A phenylalanine juts from one helix of a YbaB/EbfC DNA-binding family protein from Micromonosporaceae, with threonines and charged side chains on the turns around it. This protein is the target, and the binder is a 125-residue nanobody, numbered sequentially and not by an antibody scheme. All structures and outcomes here come from computation, not from experiment.

Target sequence: MSDSPEDLLRSFELQAREQAERAQLLSARLERHSATVESGDGAVRVTVDSTGGLAALRFGAAAQRLGYERLAELVLQTSQQAQARLAASMGEVVSDLYGDDSDTARFISQTYTERFPTVEPDEGGERR

Starting nanobody: QVQLVESGGGVVQTGDSLMLSCTVSGHTLSTYDAGWFRQTPRKQREFVAAINWSGSATIYGNSVKGRFTVSRDNAKNMVYLRMNSLKPEDTAVYFCAVGRGFMVFPEIFGAGAYWGQGTQVTVSS

Co-folded model of the target and the binder:
Amino acid sequence: MSDSPEDLLRSFELQAREQAERAQLLSARLERHSATVESGDGAVRVTVDSTGGLAALRFGAAAQRLGYERLAELVLQTSQQAQARLAASMGEVVSDLYGDDSDTARFISQTYTERFPTVEPDEGGERR
Amino acid sequence: QVQLVESGGGVVQTGDSLMLSCTVSGHTLSTYDAGWFRQTPRKQREFVAAINWSGSATIYGNSVKGRFTVSRDNAKNMVYLRMNSLKPEDTAVYFCAVGRGFMVFPEIFGAGAYWGQGTQVTVSS
């Protein structure tokens, strides 16, 4: 059992190092985290990066049958769905590293979920 | 162009309270999470407190939890840090920052953040 001042200082320094390493591990996983959603008809495929920004956009064959206004609408809706998926999966990454009860996990998860709320899928392609 | 200016720093005694303000200009504050960091000459920049874009969530560094309160007034484009029960260990340059989501991690936040110039707080024993 160690109670010396040198052992206590060493313990504090180790704890501080562990916190910094956890923060860097979390940040590295968060920076690589992304989400990809494809529209139901395959016309639009969107990938968002860890900030929710557009990282990739692809059109499938079904996009050729859409007018520009409908395609733009679908891109927006698919992007919002990708952002919502990002928020949900971001919560999982943070929980894996910090546990559900940590203040850090709650702050990050709540912030992303409020920024990128779940949206209902667009059914405009079926409305005539 | 987003610009941040901190104010309210100064020299106070142990046990005093102090309120720091951060004025944000150039863009609407309500689109950003905001936070406070501090720096002494001998340490890396330390996380102090953060408040998310809507004001619905706050988080504090362990050394200030229970003593400091972060808040925001989006209508005035202002972020605040109320510091109570100040200690000599709180002596530092305090920086306001705004950005996205990772406010608790200053080492990754810098790429997407705007930082102020800092304001000195000195707590005498």

That phenylalanine is the target's Phe107. At the start, the nanobody's CDR2 loop covers it with Ala50, Asn52, Ala57 and Ile59, while Trp53 lies farther along the helix, against the target's Glu114 and Arg115. CDR3 reaches toward a second helix, which carries the target's Leu26, Ser27 and Leu30. Every swap is made in the nanobody, and each variant is compared with the incumbent, the best design so far.

The first variant swaps tryptophan 53 to arginine and isoleucine 108 to leucine, and the modelled interaction gets weaker. The pose shifts, although Leu108 in CDR3 still rests on the target's Ser27. Arg53 gives up the ring's packing and brings a positive charge close to the target's Arg115, making repulsion a plausible contributor. The starting design remains the incumbent.

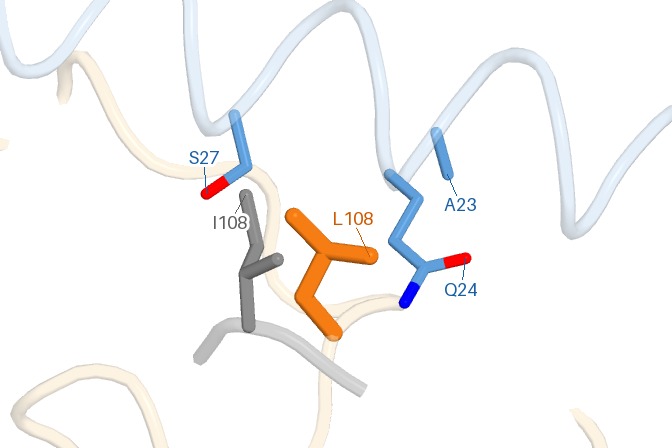
Isoleucine 108 to leucine near the target's Ala23, Gln24 and Ser27, with the old binder laid onto the new pose; in all close-ups, old side chains are gray, new ones orange and target residues blue. Here and below, any dashes link polar atoms that lie close in one sampled model; the discussion ignores those that don't recur across predictions.

Swapping asparagine 52 to threonine and tryptophan 53 to histidine gives a far poorer predicted binder. No reliable pose emerges. In the incumbent, Asn52 lies against the target's Phe107 and hydrogen-bonds to its Thr111. Threonine has less reach and histidine less surface than the residues they replace, so either swap could be responsible.

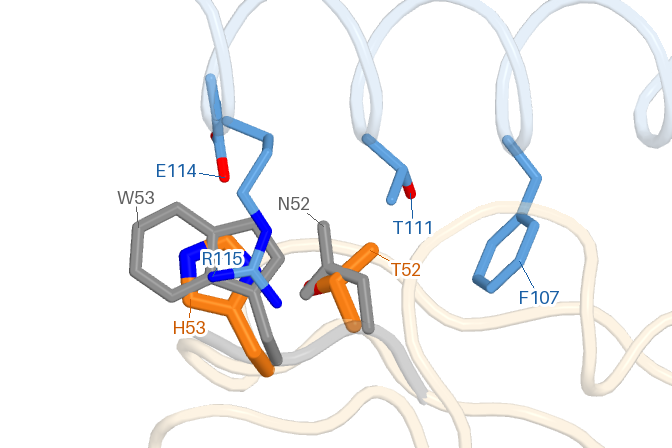
Asparagine 52 to threonine and tryptophan 53 to histidine, laid onto the earlier pose beside the target's Phe107, Thr111, Glu114 and Arg115.

With aspartate 33 to asparagine and tryptophan 53 to phenylalanine, the modelled interaction gets stronger. Phe53 keeps the contacts with the target's Glu114 and Arg115 and adds its Thr111, so the smaller ring may sit more snugly on the helix. Asn33 in CDR1 only grazes the target, much as aspartate did. The credit cannot be divided, and both swaps enter the new incumbent.

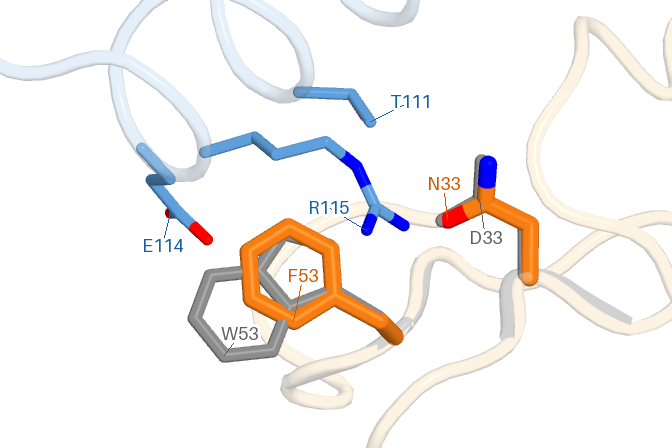
Tryptophan 53 to phenylalanine and aspartate 33 to asparagine, with the target's Thr111, Glu114 and Arg115.

The same positions change again, asparagine 33 to glutamate and phenylalanine 53 to lysine, and the result is a much poorer predicted binder. Its placement is too uncertain for contacts to be read. Lysine removes the ring and would put a positive charge near the target's Arg115, though the new glutamate may share the blame.

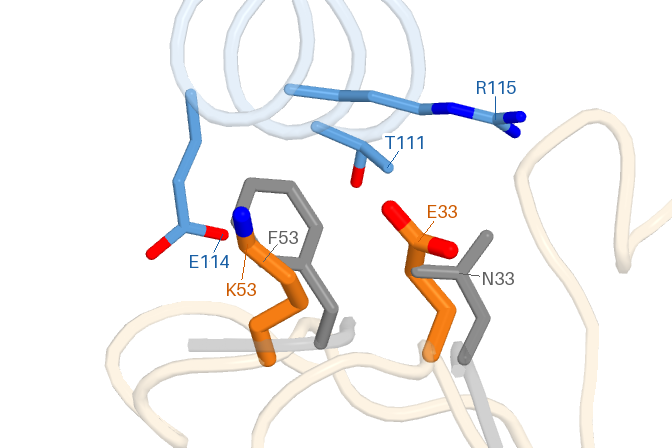
Phenylalanine 53 to lysine and asparagine 33 to glutamate, with the target's Thr111, Glu114 and Arg115.

A single swap, asparagine 52 to leucine, makes the modelled interaction far weaker. Again there is no dependable pose. The incumbent's Asn52 hydrogen-bonds to the target's Thr111 and Glu114 while touching its Phe107. Leucine is similar in size but cannot make those bonds, which suggests that this spot needs a precisely placed polar group.

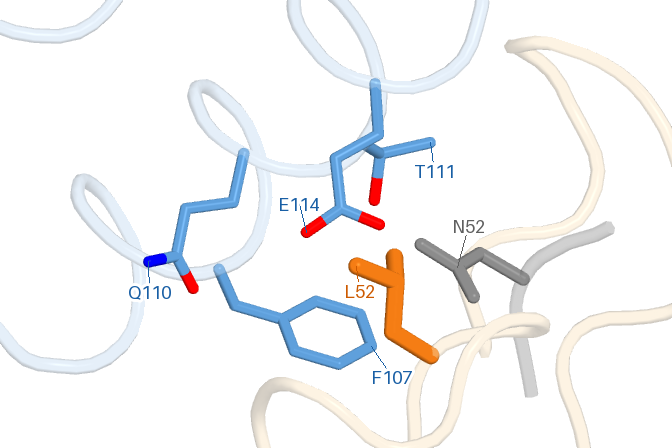
Asparagine 52 to leucine among the target's Phe107, Gln110, Thr111 and Glu114.

Threonine 31 to serine, paired with phenylalanine 102 to leucine, leaves the modelled interaction about the same. Position 31 in CDR1 bonds to the target's Arg115 through its backbone, which serine preserves. In CDR3, Leu102 meets the same target residues as the ring did: Leu30, Ile108 and Tyr112. The nanobody's Arg100 also comes near the like-charged Arg115. Neither swap is kept.

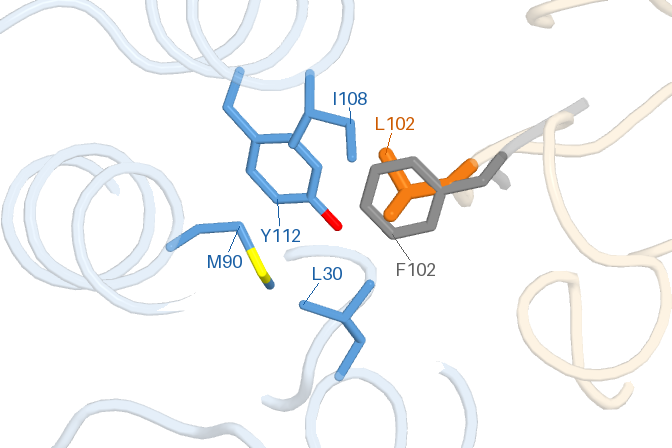
Phenylalanine 102 to leucine, with the target's Leu30, Met90, Ile108 and Tyr112.

Serine 54 to lysine yields neither a better nor a poorer predicted binder. The serine, in CDR2, hydrogen-bonds to the target's Glu114, whereas lysine simply lies against that residue. Opposite charges look like a natural match, but no salt bridge appears, and one modest contact seems to replace another. Ser54 stays.

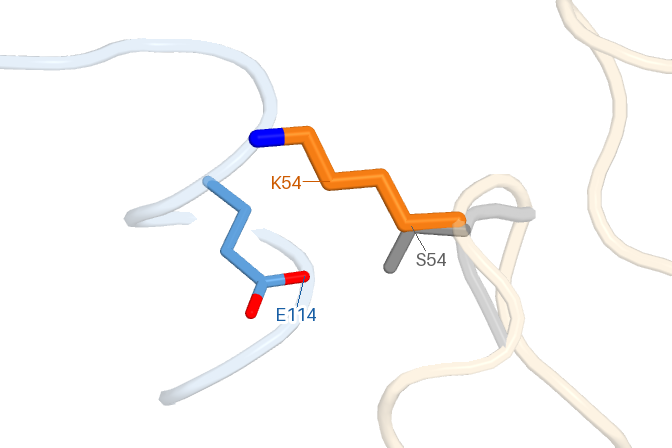
Serine 54 to lysine beside the target's Glu114.

When phenylalanine 53 goes to alanine, the modelled interaction gets much weaker. A methyl group makes no lasting contact where the ring covered the target's Thr111, Glu114 and Arg115. The backbone hydrogen bond from the nanobody's Thr31 to Arg115 disappears too, so the ring probably helps to hold its surroundings in place.

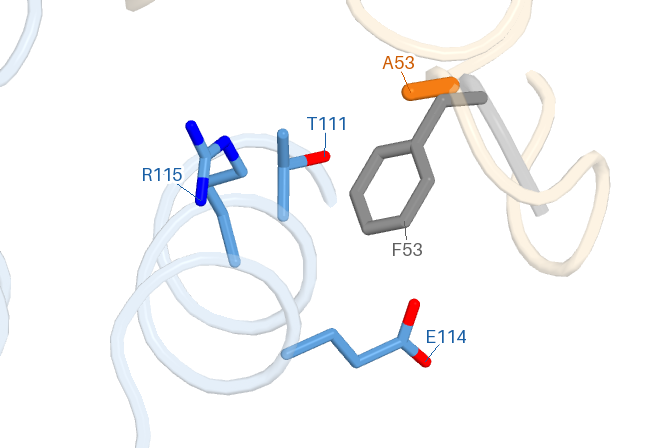
Phenylalanine 53 to alanine, with the target's Thr111, Glu114 and Arg115.

Phenylalanine 53 to glutamate produces a poorer predicted binder. Glu53 does form a salt bridge with the target's Arg115, but the ring's packing and the backbone bond from the nanobody's Thr31 are both lost. The charge pair apparently repays only part of that cost. Even charged target residues have carbon-rich stems, and these can make a good seat for a ring.

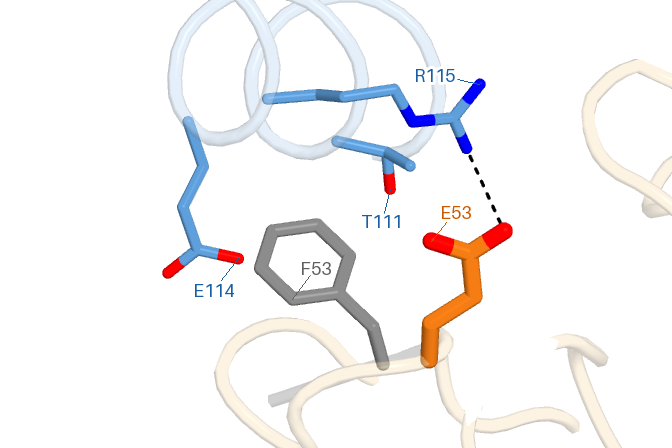
Phenylalanine 53 to glutamate, with the target's Thr111, Glu114 and Arg115.

After isoleucine 59 to leucine and isoleucine 108 to leucine, the modelled interaction is essentially unchanged. Leu59 still covers the target's Asp103, Thr104 and Phe107, Leu108 still meets its Ser27, and the nanobody's Ala50 regains contact with Phe107. Both sites seem to accept a differently branched hydrocarbon of equal size. The incumbent keeps its isoleucines.

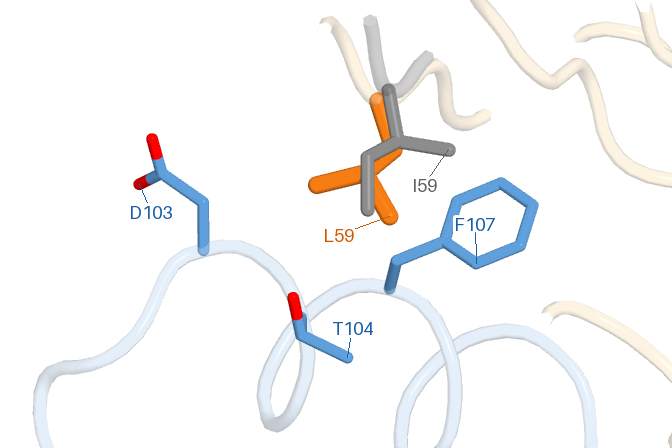
Isoleucine 59 to leucine over the target's Asp103, Thr104 and Phe107.

The variant with isoleucine 51 to valine and phenylalanine 53 to asparagine is a far poorer predicted binder. It has no trustworthy pose. Ile51 only brushes the target's Phe107 in the incumbent, so loss of the ring is the likelier cause, in keeping with the alanine result. Valine could nevertheless alter how CDR2 is supported.

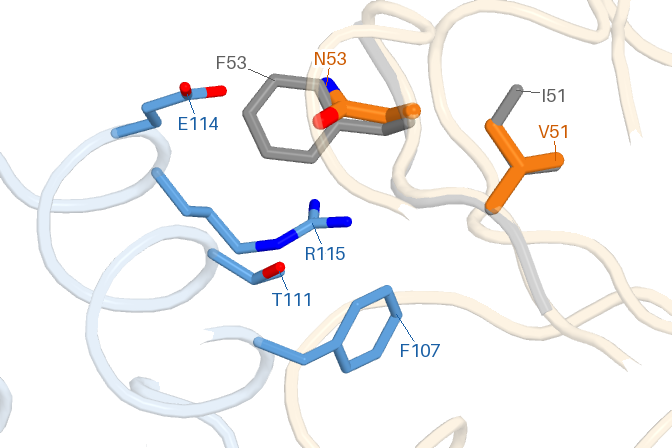
Phenylalanine 53 to asparagine and isoleucine 51 to valine, laid onto the earlier pose beside the target's Phe107, Thr111, Glu114 and Arg115.

Two conservative swaps, asparagine 52 to glutamine and serine 54 to threonine, weaken the modelled interaction greatly. The complex cannot be placed with confidence. Both original residues hydrogen-bond to the target's Glu114, and each replacement keeps the polar group but adds a carbon. The pair may spoil a tight geometry, though their separate effects are unknown.

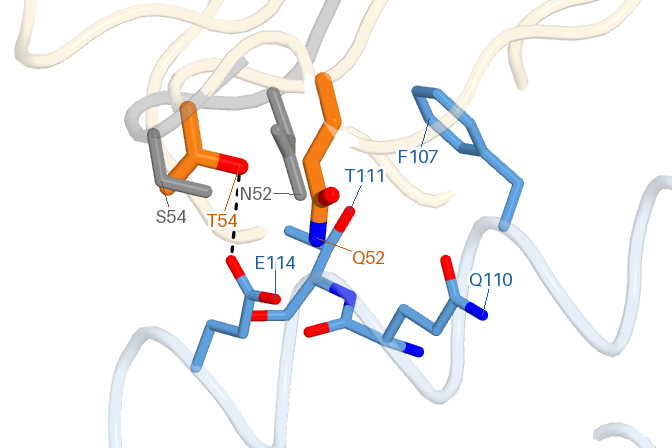
Asparagine 52 to glutamine and serine 54 to threonine, with the target's Phe107, Gln110, Thr111 and Glu114.

In CDR3, phenylalanine 105 to isoleucine gives a better predicted binder. The incumbent's ring touches the target's Ala23, whereas Ile105 settles against Thr104, Phe107 and Ile108 on the other helix. The nanobody also gains contacts from Ala50 to the target's Phe107, from Phe102 to Glu31, and from its own Ile108 to Leu26. A compact, branched side chain seems to let the loop seat more closely. This variant becomes the incumbent.

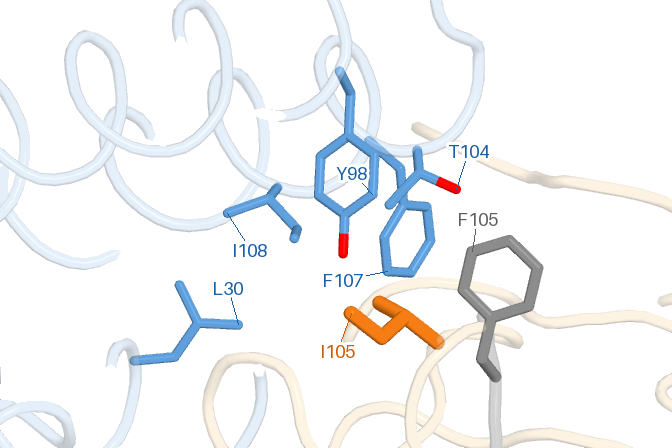
Phenylalanine 105 to isoleucine, with the old binder laid onto the new pose, among the target's Leu30, Tyr98, Thr104, Phe107 and Ile108.

Phenylalanine 53 to serine comes together with glutamate 107 to tyrosine, and the modelled interaction gets far weaker. Ser53 holds no stable contact. The nanobody's Glu107 lay against the target's Tyr98 and hydrogen-bonded to its Thr104, but tyrosine touches Ala23 instead. The pose shifts, and the nanobody's Phe102 trades the target's Leu30 and Glu31 for Thr51. Since removing the ring at 53 is costly by itself, the tyrosine's share is unclear.

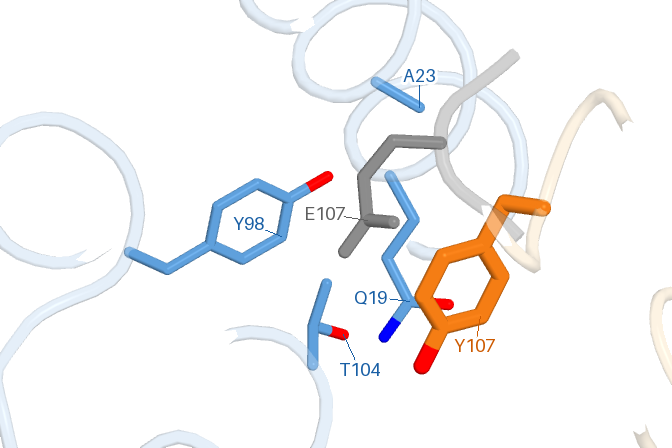
Glutamate 107 to tyrosine, with the old binder laid onto the new pose, near the target's Gln19, Ala23, Tyr98 and Thr104.

Alanine 57 to arginine with isoleucine 59 to proline makes a much poorer predicted binder. No convincing pose is found. Both original residues rest on the target's Phe107. Arginine would bring a long, charged chain to that ring, while proline removes a backbone hydrogen-bond donor and could distort the strand leaving CDR2.

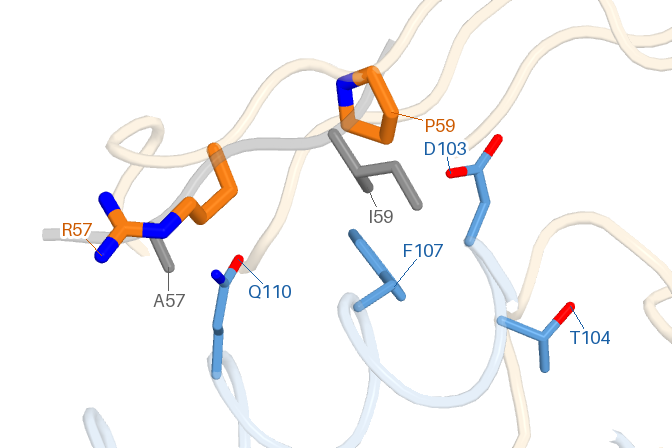
Alanine 57 to arginine and isoleucine 59 to proline, with the target's Asp103, Thr104, Phe107 and Gln110.

Swapping alanine 57 to isoleucine and alanine 111 to leucine strengthens the modelled interaction. Ile57 retains the target's Phe107 and Gln110 and extends to its Arg106. In CDR3, Leu111 reaches the target's Gln24, where alanine had no consistent contact. The nanobody's Val104 now meets Phe107, and its Asn52 recovers the bond to Glu114. Either larger side chain may help by filling spare room, and both pass into the incumbent.

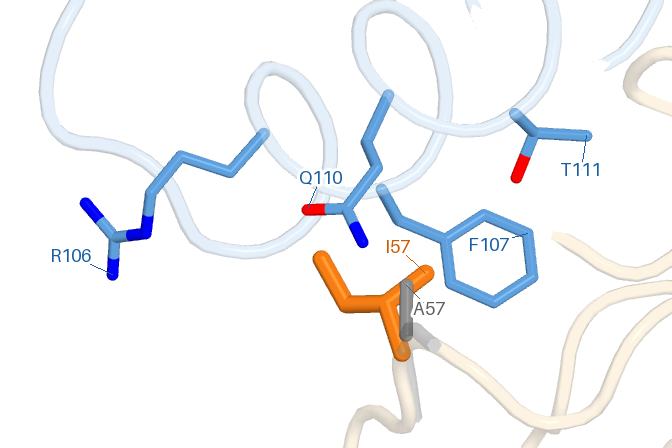
Alanine 57 to isoleucine, with the target's Arg106, Phe107, Gln110 and Thr111.

With serine 56 to tyrosine, the variant is a poorer predicted binder. Ser56 in CDR2 hydrogen-bonds to the target's Gln110 and Glu114, while tyrosine merely leans on Glu114. The nanobody's Val104 also loses touch with the target's Phe107. The tyrosine hydroxyl probably sits too far from the backbone to take over the serine's bonds, and Ser56 is retained.

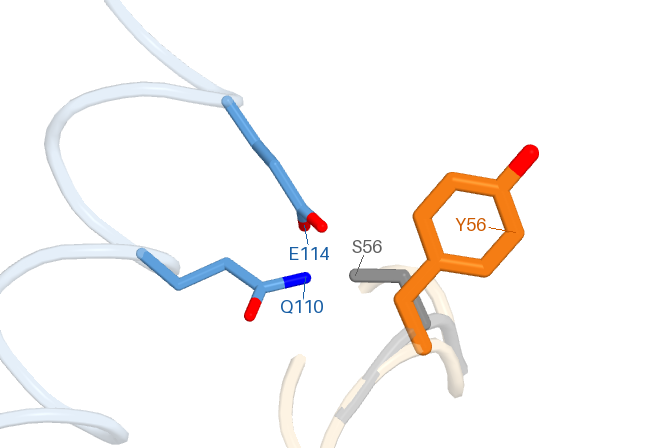
Serine 56 to tyrosine beside the target's Gln110 and Glu114.

The best design overall therefore carries five swaps: aspartate 33 to asparagine, tryptophan 53 to phenylalanine, alanine 57 to isoleucine, phenylalanine 105 to isoleucine and alanine 111 to leucine. It is a far better predicted binder than the starting nanobody, although confidence in its modelled interface is only moderate.

Final nanobody: QVQLVESGGGVVQTGDSLMLSCTVSGHTLSTYNAGWFRQTPRKQREFVAAINFSGSITIYGNSVKGRFTVSRDNAKNMVYLRMNSLKPEDTAVYFCAVGRGFMVIPEIFGLGAYWGQGTQVTVSS

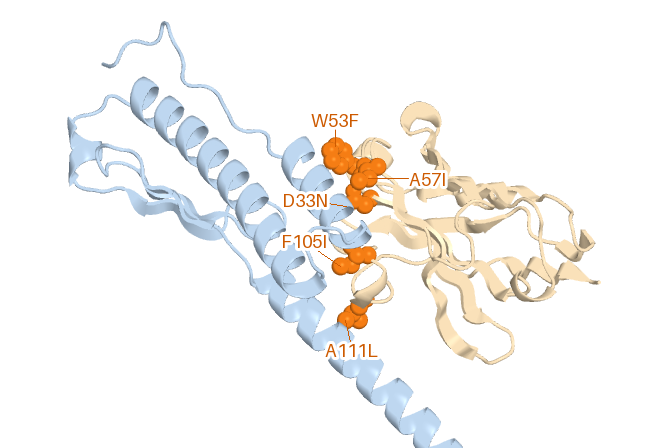
The whole final complex, with the target pale blue, the nanobody pale orange and the side chains that differ from the start as orange spheres.

For this target, the predictions favor surrounding its Phe107 with aliphatic side chains, here the nanobody's Ala50, Ile57, Ile59, Val104 and Ile105. They favor phenylalanine at nanobody position 53, lying across the target's Thr111, Glu114 and Arg115. Beside that ring they favor short polar residues, especially Asn52 and Ser56, whose hydrogen bonds reach the target's Gln110, Thr111 and Glu114. Toward the second helix, the favored design offers hydrophobic side chains at 102, 108 and 111, with leucine apparently tolerated at 102 and 108. It also keeps the nanobody's Glu107 bonded to the target's Thr104, and framework Lys65 paired with the target's Asp103, although neither is tested alone.

The predictions argue against small or charged residues at nanobody position 53, even one that forms a salt bridge, against replacing Asn52, and against a bulky ring at 56. Arginine at 57 together with proline at 59 is also disfavored.